The target is a helix-turn-helix transcriptional regulator from Lactobacillaceae.

Target sequence: MNKPNWNLKNLRDEHKLTQYDVGKAVGVSDVTISKIELGKIKPRVELAFKLAKYFDVSVAVILGEKQLEEMK

Starting minibinder sequence: SKAEAEKAYNEAMAMLKKGGGKDPQIIDEIKEVLGLVKKLIKRPGKAKQALDIAEQVKVIYRKSRSGKEPKSDLLAAIKVLRDMALEALASQ

Modelled complex:
């Protein structure tokens, strides 16, 4: 079991987006976004790069390898 | 699907041997992950995880060759795959 992806949840909340909105933007279901945020799955690398581009953050932030606060 | 995992591993190794990757650190890190994948293929019940990791290694290698992604992002992605492989080897 992975730790919850707080960075992704916080990024989504800051932009006032639903899990559905994010999923649509990057080509996955809202269920996939939910599972990543809850730590049930890690994003595949292709998805991690798409999310990083969408939110304009490094891939390390999406992958939970760097704190979002440090990347502001 | 041990056979599928072996095919993905061999494809990733072949991509590395053809060359064109210019960053020795990226290549070394990918080789380490592929070494772990080879061990996973030999473990009962780990072929699906091995396949998944090998397929994602191929994605990272292609991105490294494109020159569009920062090195730090490529290394972060490789580290996650290495950690996944290590966790899979440690379980069972």

All structures and outcomes here are computed predictions about the binding interface, not measurements.

## Variant 1: Q56N

Is the Q56N variant a stronger or a weaker binder than the starting design?

A far weaker one, by prediction. Q56, on binder helix 3, rests against target R44 and V45 and hydrogen-bonds to the V45 backbone. With asparagine, the binder cannot be placed reliably on the target. Asparagine keeps the amide but is one methylene shorter, so it may not reach that backbone. The starting design remains the template, meaning the best design so far, on which each new edit is made.

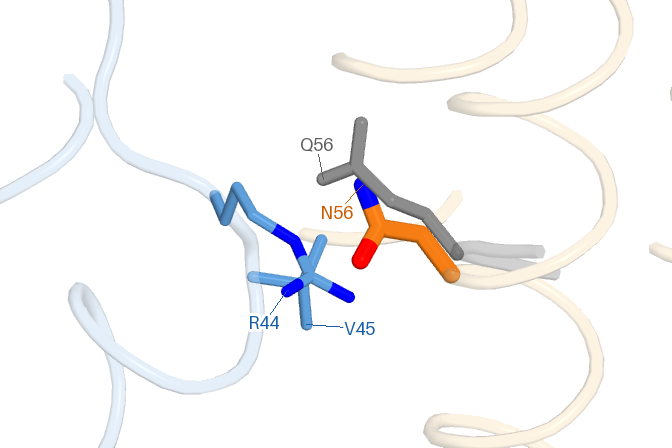
Q56N is shown with the old side chain in gray, the new one in orange, and target R44 and V45 in blue. Here and below, any dashes link polar atoms that lie close in one sampled model; the description keeps to bonds found in a majority of the models.

## Variant 2: D52N and A77G

In which direction, if any, does binding change with D52N and A77G?

Predicted binding falls steeply, and neither edit is kept. In the template, D52 on helix 3 forms a salt bridge with target R44, while A77 on helix 4 grazes target V45, F49 and L63. The variant has no dependable bound arrangement. Asparagine removes a charge and glycine can loosen a helix, but their effects cannot be separated here.

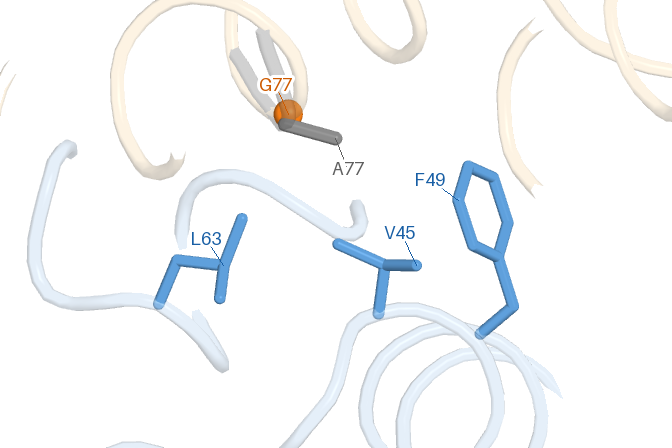
A77G is shown near target V45, F49 and L63, with the variant laid onto the template's pose.

## Variant 3: D52S and I60V

Do D52S and I60V make the binder bind the target better?

Yes, predicted binding goes up. On binder helix 3, S52 replaces the salt bridge to target R44 with a hydrogen bond, and the smaller V60 still meets target V45. Binder A77 now rests against target F49, while binder D73 loses that contact. Smaller side chains may let the helices settle more comfortably, though neither edit can take the credit alone. Both enter the template.

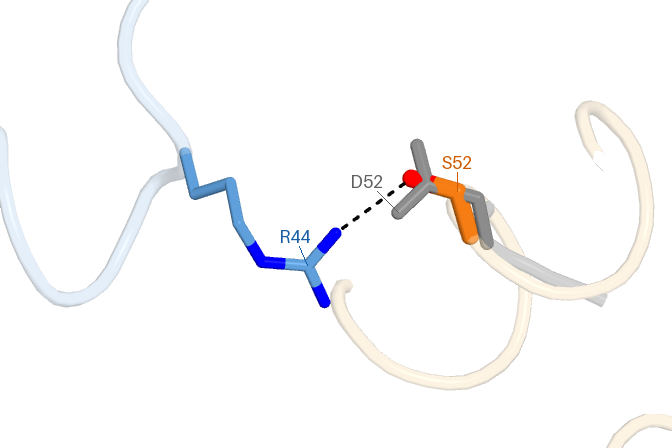
D52S is shown beside target R44.

## Variant 4: V59E

Which better describes the V59E variant: a stronger binder than the template, or a weaker one?

It is predicted to be weaker. V59 on binder helix 3 lies against target V45 and E46. Glutamate gives up the V45 contact and brings a negative charge close to E46. Repulsion and lost hydrophobic contact probably outweigh the new contacts of binder D73 with target F49 and binder A77 with target V45. The template keeps V59.

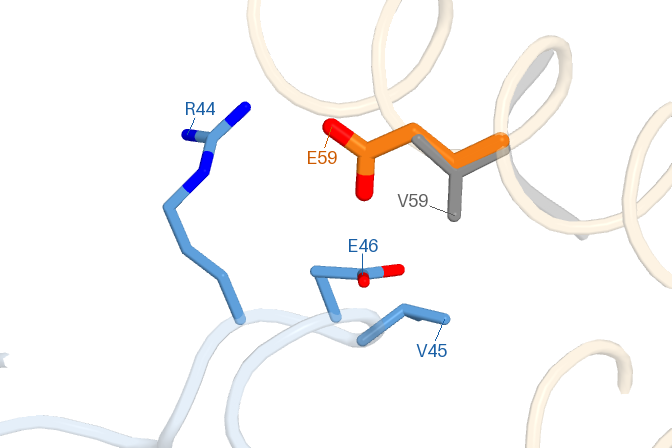
V59E is shown with target R44, V45 and E46.

## Variant 5: A76V and L81A

For the variant with A76V and L81A, which way does binding move, if at all?

Downward: modelled binding deteriorates. On binder helix 4, V76 keeps alanine's contact with target A60 and also reaches target E65, while shortening L81 removes its contact with target V45. The binder shifts on the target. Added bulk at 76, lost hydrophobic contact at 81, or both could be responsible, and both edits are dropped.

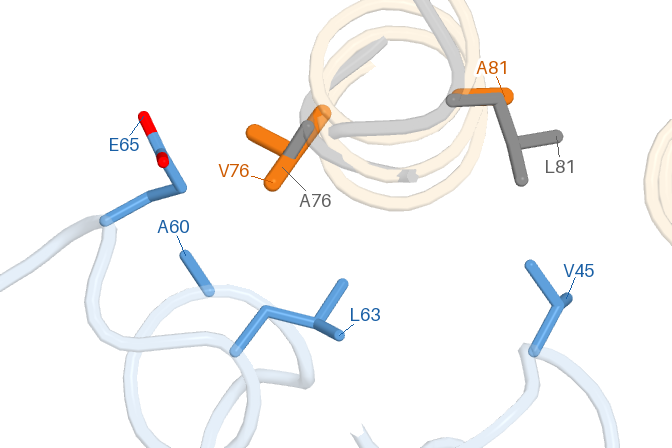
A76V and L81A are shown with target V45, A60, L63 and E65.

## Variant 6: M84G

Does M84G improve binding to the target?

Yes, computed binding improves. In the template, M84 on helix 4 only brushes target K42, and glycine makes no lasting target contact. Binder D73 also loses its hydrogen bond to the backbone of target V59. These contacts do not explain the gain, although shedding a long, flexible side chain that contributes little might help. M84G joins D52S and I60V in the template.

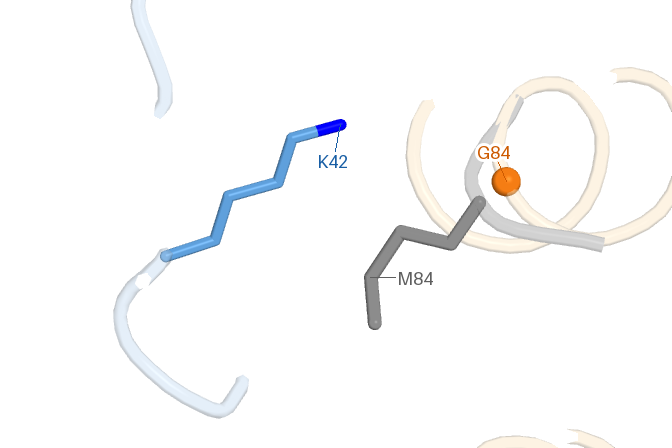
M84G is shown beside target K42.

## Variant 7: L74I

Is the L74I variant a stronger or a weaker binder than the template?

Neither; it is expected to bind about equally well. Leucine and isoleucine at this site on binder helix 4 both make only glancing contact with target F49, so exchanging these similar hydrophobic side chains probably alters little at the interface. The template retains L74.

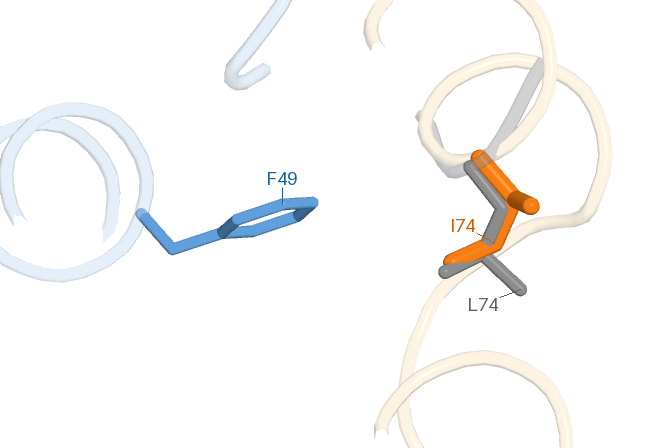
L74I is shown beside target F49.

## Variant 8: D73M and K79N

What is the direction of any change in binding with D73M and K79N?

Sharply downward, in the prediction. On binder helix 4, D73 sits against target S58 and V59 and hydrogen-bonds to S58, while K79 forms a salt bridge with target E65. The variant cannot be positioned with confidence. Methionine cannot replace aspartate's hydrogen bond, and asparagine lacks lysine's charge and reach, so either loss may matter. The template is unchanged.

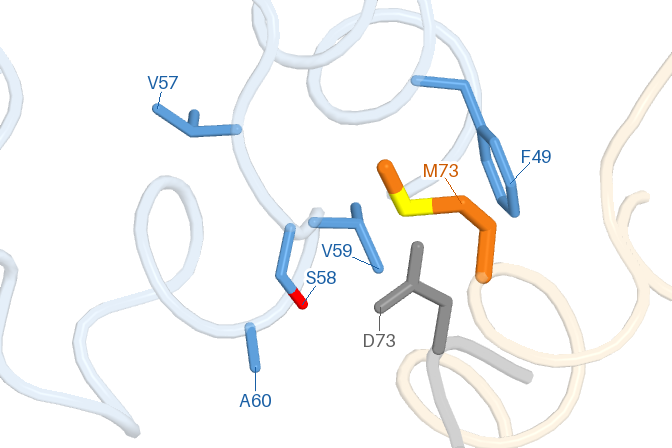
D73M is shown with target F49, V57, S58, V59 and A60.

## Variant 9: K63M and E69P

Do K63M and E69P help the binder hold the target?

No, it is predicted to bind worse. Binder K63 on helix 3 and E69 in the following loop both lean on target F49. Their replacements do too, and binder D73 gains contact with that ring, so the contacts leave the decline unexplained. Proline may constrain the loop, or the lost charges may matter. Neither edit is carried forward.

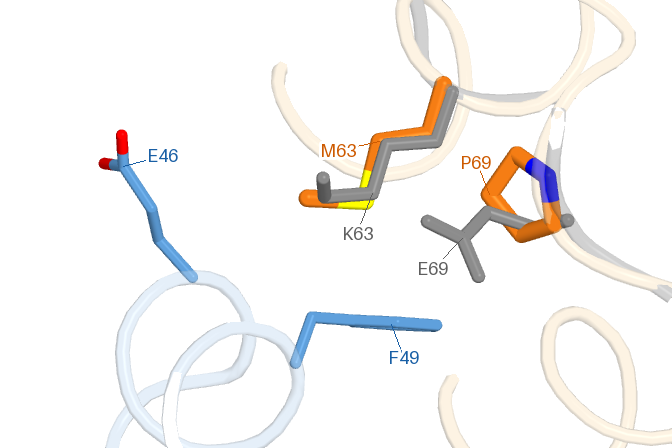
K63M and E69P are shown with target E46 and F49.

## Variant 10: V59R and K63N

Which do V59R and K63N produce: a stronger binder than the template, or a weaker one?

A much weaker one, as modelled. On binder helix 3, R59 keeps contact with target V45 and E46 and adds a salt bridge to E46, while the shorter N63 hardly reaches target F49. Arginine's bulk or the change at 63 could be costly, but this pair does not say which. A new salt bridge evidently does not guarantee a better design, and the template stands.

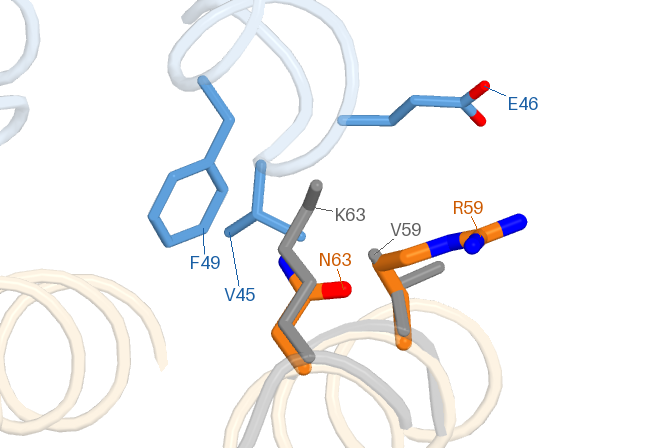
V59R and K63N are shown with target V45, E46 and F49.

## Variant 11: A76Y

In which direction, if any, does A76Y move binding?

Predicted binding drops a long way. A76 on binder helix 4 fits against target A60. Tyrosine touches target V59, A60, L63 and E65, but with the binder in a different pose. The ring probably cannot fit in the original arrangement, which agrees with the shift seen when A76V accompanies L81A. Alanine stays.

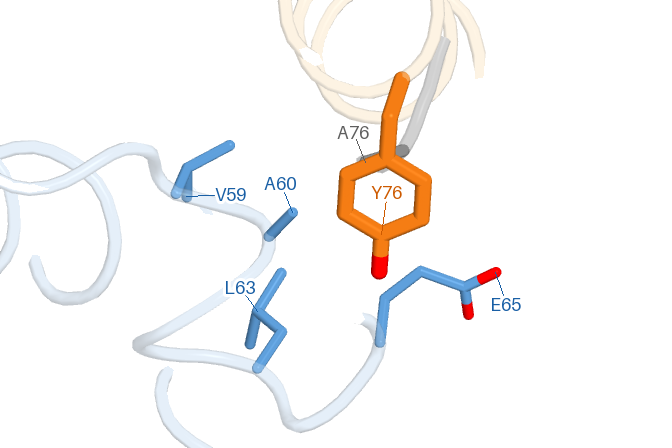
A76Y is shown with target V59, A60, L63 and E65.

## Variant 12: V80F

Does V80F make the binder bind the target better?

Yes, modelled binding goes up. V80 on binder helix 4 contacts target L63 and E65. Phenylalanine keeps L63, extends to target K42 and P43, and makes a backbone hydrogen bond with E65. The ring seems to fill space that valine leaves open. The gain comes even though binder K79 loses its salt bridge with target E65. Binder D73 also lies less closely against target S58 but regains its hydrogen bond to the target V59 backbone. V80F enters the template.

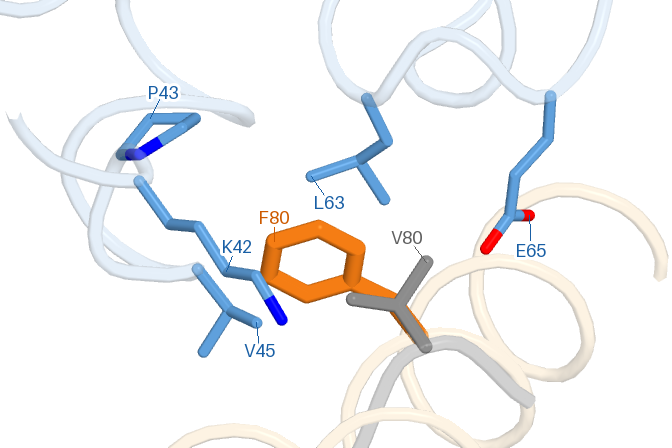
V80F is shown with target K42, P43, V45, L63 and E65.

## Variant 13: K63L and F80P

Is the variant with K63L and F80P a stronger or a weaker binder than the template?

It is computed to be far weaker. Binder L63 preserves the contact with target F49, but binder P80 only skims target L63 and loses the ring's other contacts. Binder L81 leaves target V45, and binder E87 loses a salt bridge with target K42, although binder K79 pairs with target E65 again. Proline plausibly distorts helix 4 as well as emptying the site, but K63L may contribute. Both edits are dropped.

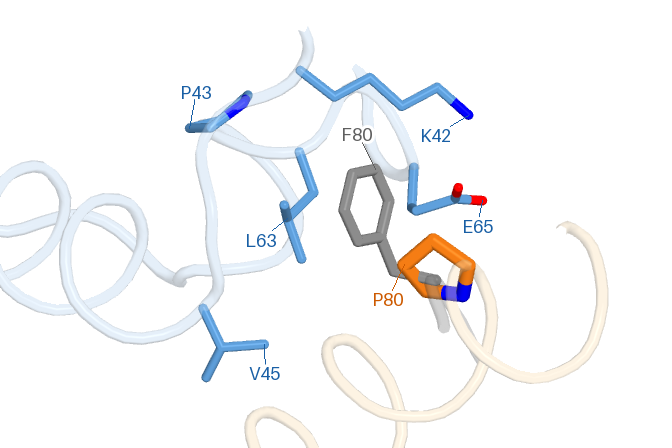
F80P is shown with target K42, P43, V45, L63 and E65.

## Variant 14: Q56H and R62I

Which way, if at all, does binding change with Q56H and R62I?

Downward: predicted binding deteriorates greatly. On binder helix 3, H56 loses glutamine's contact with target R44 and its hydrogen bond to the target V45 backbone, lying against V45 and F49 in a different pose. Binder position 62 has no stable target contact before or after. Together with Q56N, this suggests that glutamine's geometry matters, though an indirect effect of R62I remains possible. The template stays as it is.

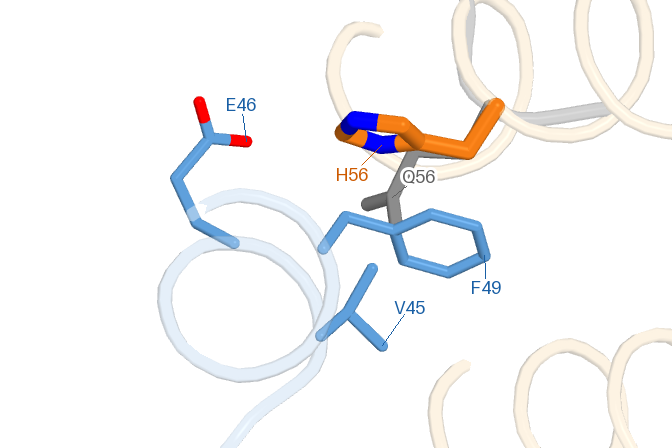
Q56H is shown with target V45, E46 and F49, with the old binder laid onto the new pose.

## Variant 15: K63Y and F80V

Do K63Y and F80V improve binding to the target?

No, binding is expected to be far worse. Binder Y63 still meets target F49. Binder V80 touches target L63 and E65 but no longer reaches K42 or P43. The salt bridge from binder E87 to target K42 disappears, while that from binder K79 to target E65 returns. Undoing V80F probably explains part of the decline, and tyrosine may add a cost of its own. Neither edit is kept.

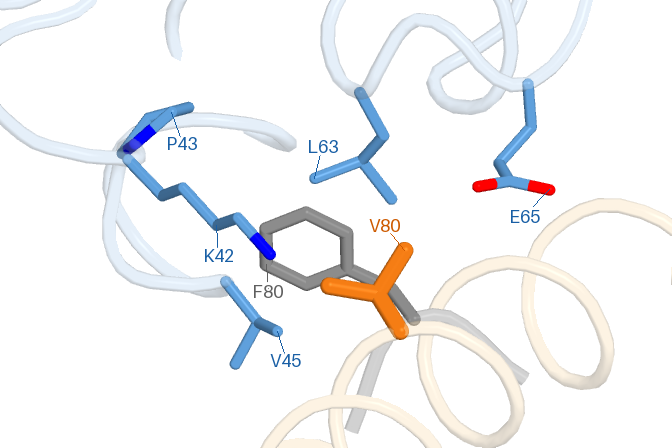
F80V is shown with target K42, P43, V45, L63 and E65.

## Variant 16: K63E and D73E

Which better describes the variant with K63E and D73E: a stronger binder than the template, or a weaker one?

Neither; predicted binding is about equal. Binder E63 has only faint contact with target F49. Binder E73 preserves the hydrogen bonds to target S58 and the V59 backbone, and sits more snugly against S58. Binder E69 gains a salt bridge with target K53, and binder K79 touches target E65. Gains may offset losses, or each change may matter little. The template keeps K63 and D73.

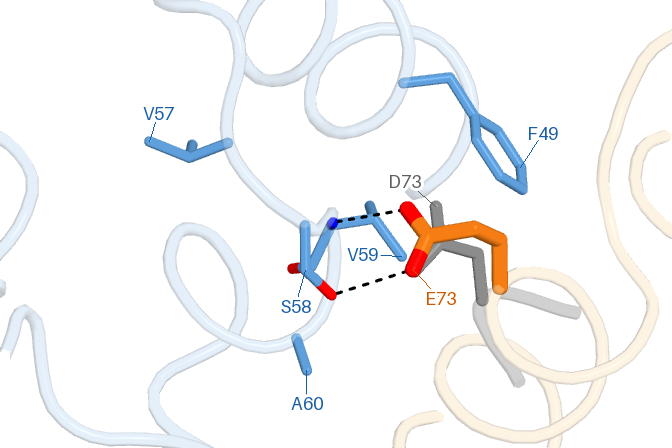
D73E is shown with target F49, V57, S58, V59 and A60.

## Variant 17: V59T

Does V59T make the binder bind better?

No, computed binding stays about the same. Binder T59 keeps valine's contact with target V45 but loses that with E46, which gains a salt bridge to binder K63. Threonine has much the same size and branching as valine, which may explain why it is tolerated where glutamate is not. The template retains V59.

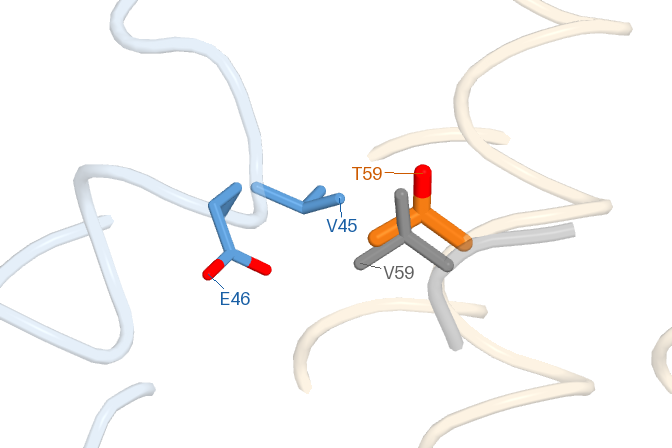
V59T is shown with target V45 and E46.

## What this target wants from a binder

The best design is variant 12, which carries D52S, I60V, V80F and M84G. Its interface is modelled with confidence, and it is predicted to bind far better than the starting design.

Final sequence: SKAEAEKAYNEAMAMLKKGGGKDPQIIDEIKEVLGLVKKLIKRPGKAKQALSIAEQVKVVYRKSRSGKEPKSDLLAAIKFLRDGALEALASQ

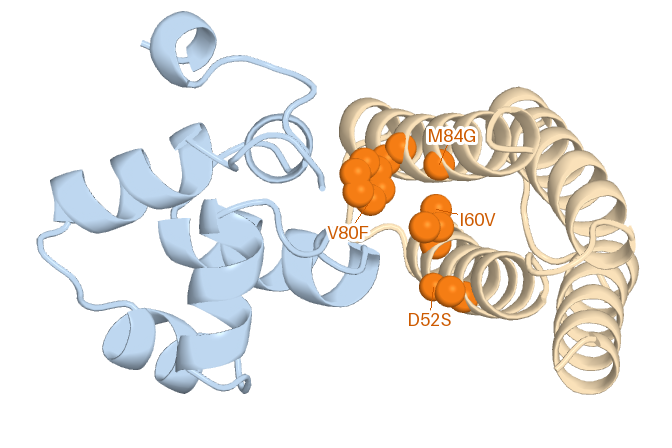
The final complex is shown with the target in pale blue, the binder in pale orange, and the side chains that differ from the start as orange spheres.

On binder helix 3, the predictions favor glutamine at 56 to reach the backbone of target V45, with compact, uncharged side chains around that same residue: valine or threonine at 59, and valine at 60. V60 is favored jointly with S52, so a salt bridge to target R44 appears dispensable. Binder K63, E69 and A77 cover target F49, though none of them is edited alone.

On binder helix 4, they favor an acidic residue at 73 to hydrogen-bond with target S58 and the V59 backbone, and a small alanine at 76 against target A60. They also favor phenylalanine at 80 spanning target K42, P43 and L63, probably leucine at 81 against target V45, and glycine over methionine at 84.

The predictions argue against replacing binder Q56, putting a negative charge at 59 beside target E46, adding bulk at 76 or giving up the ring at 80. Extra contacts and salt bridges seem to count for less than side chains that fit without displacing the binder.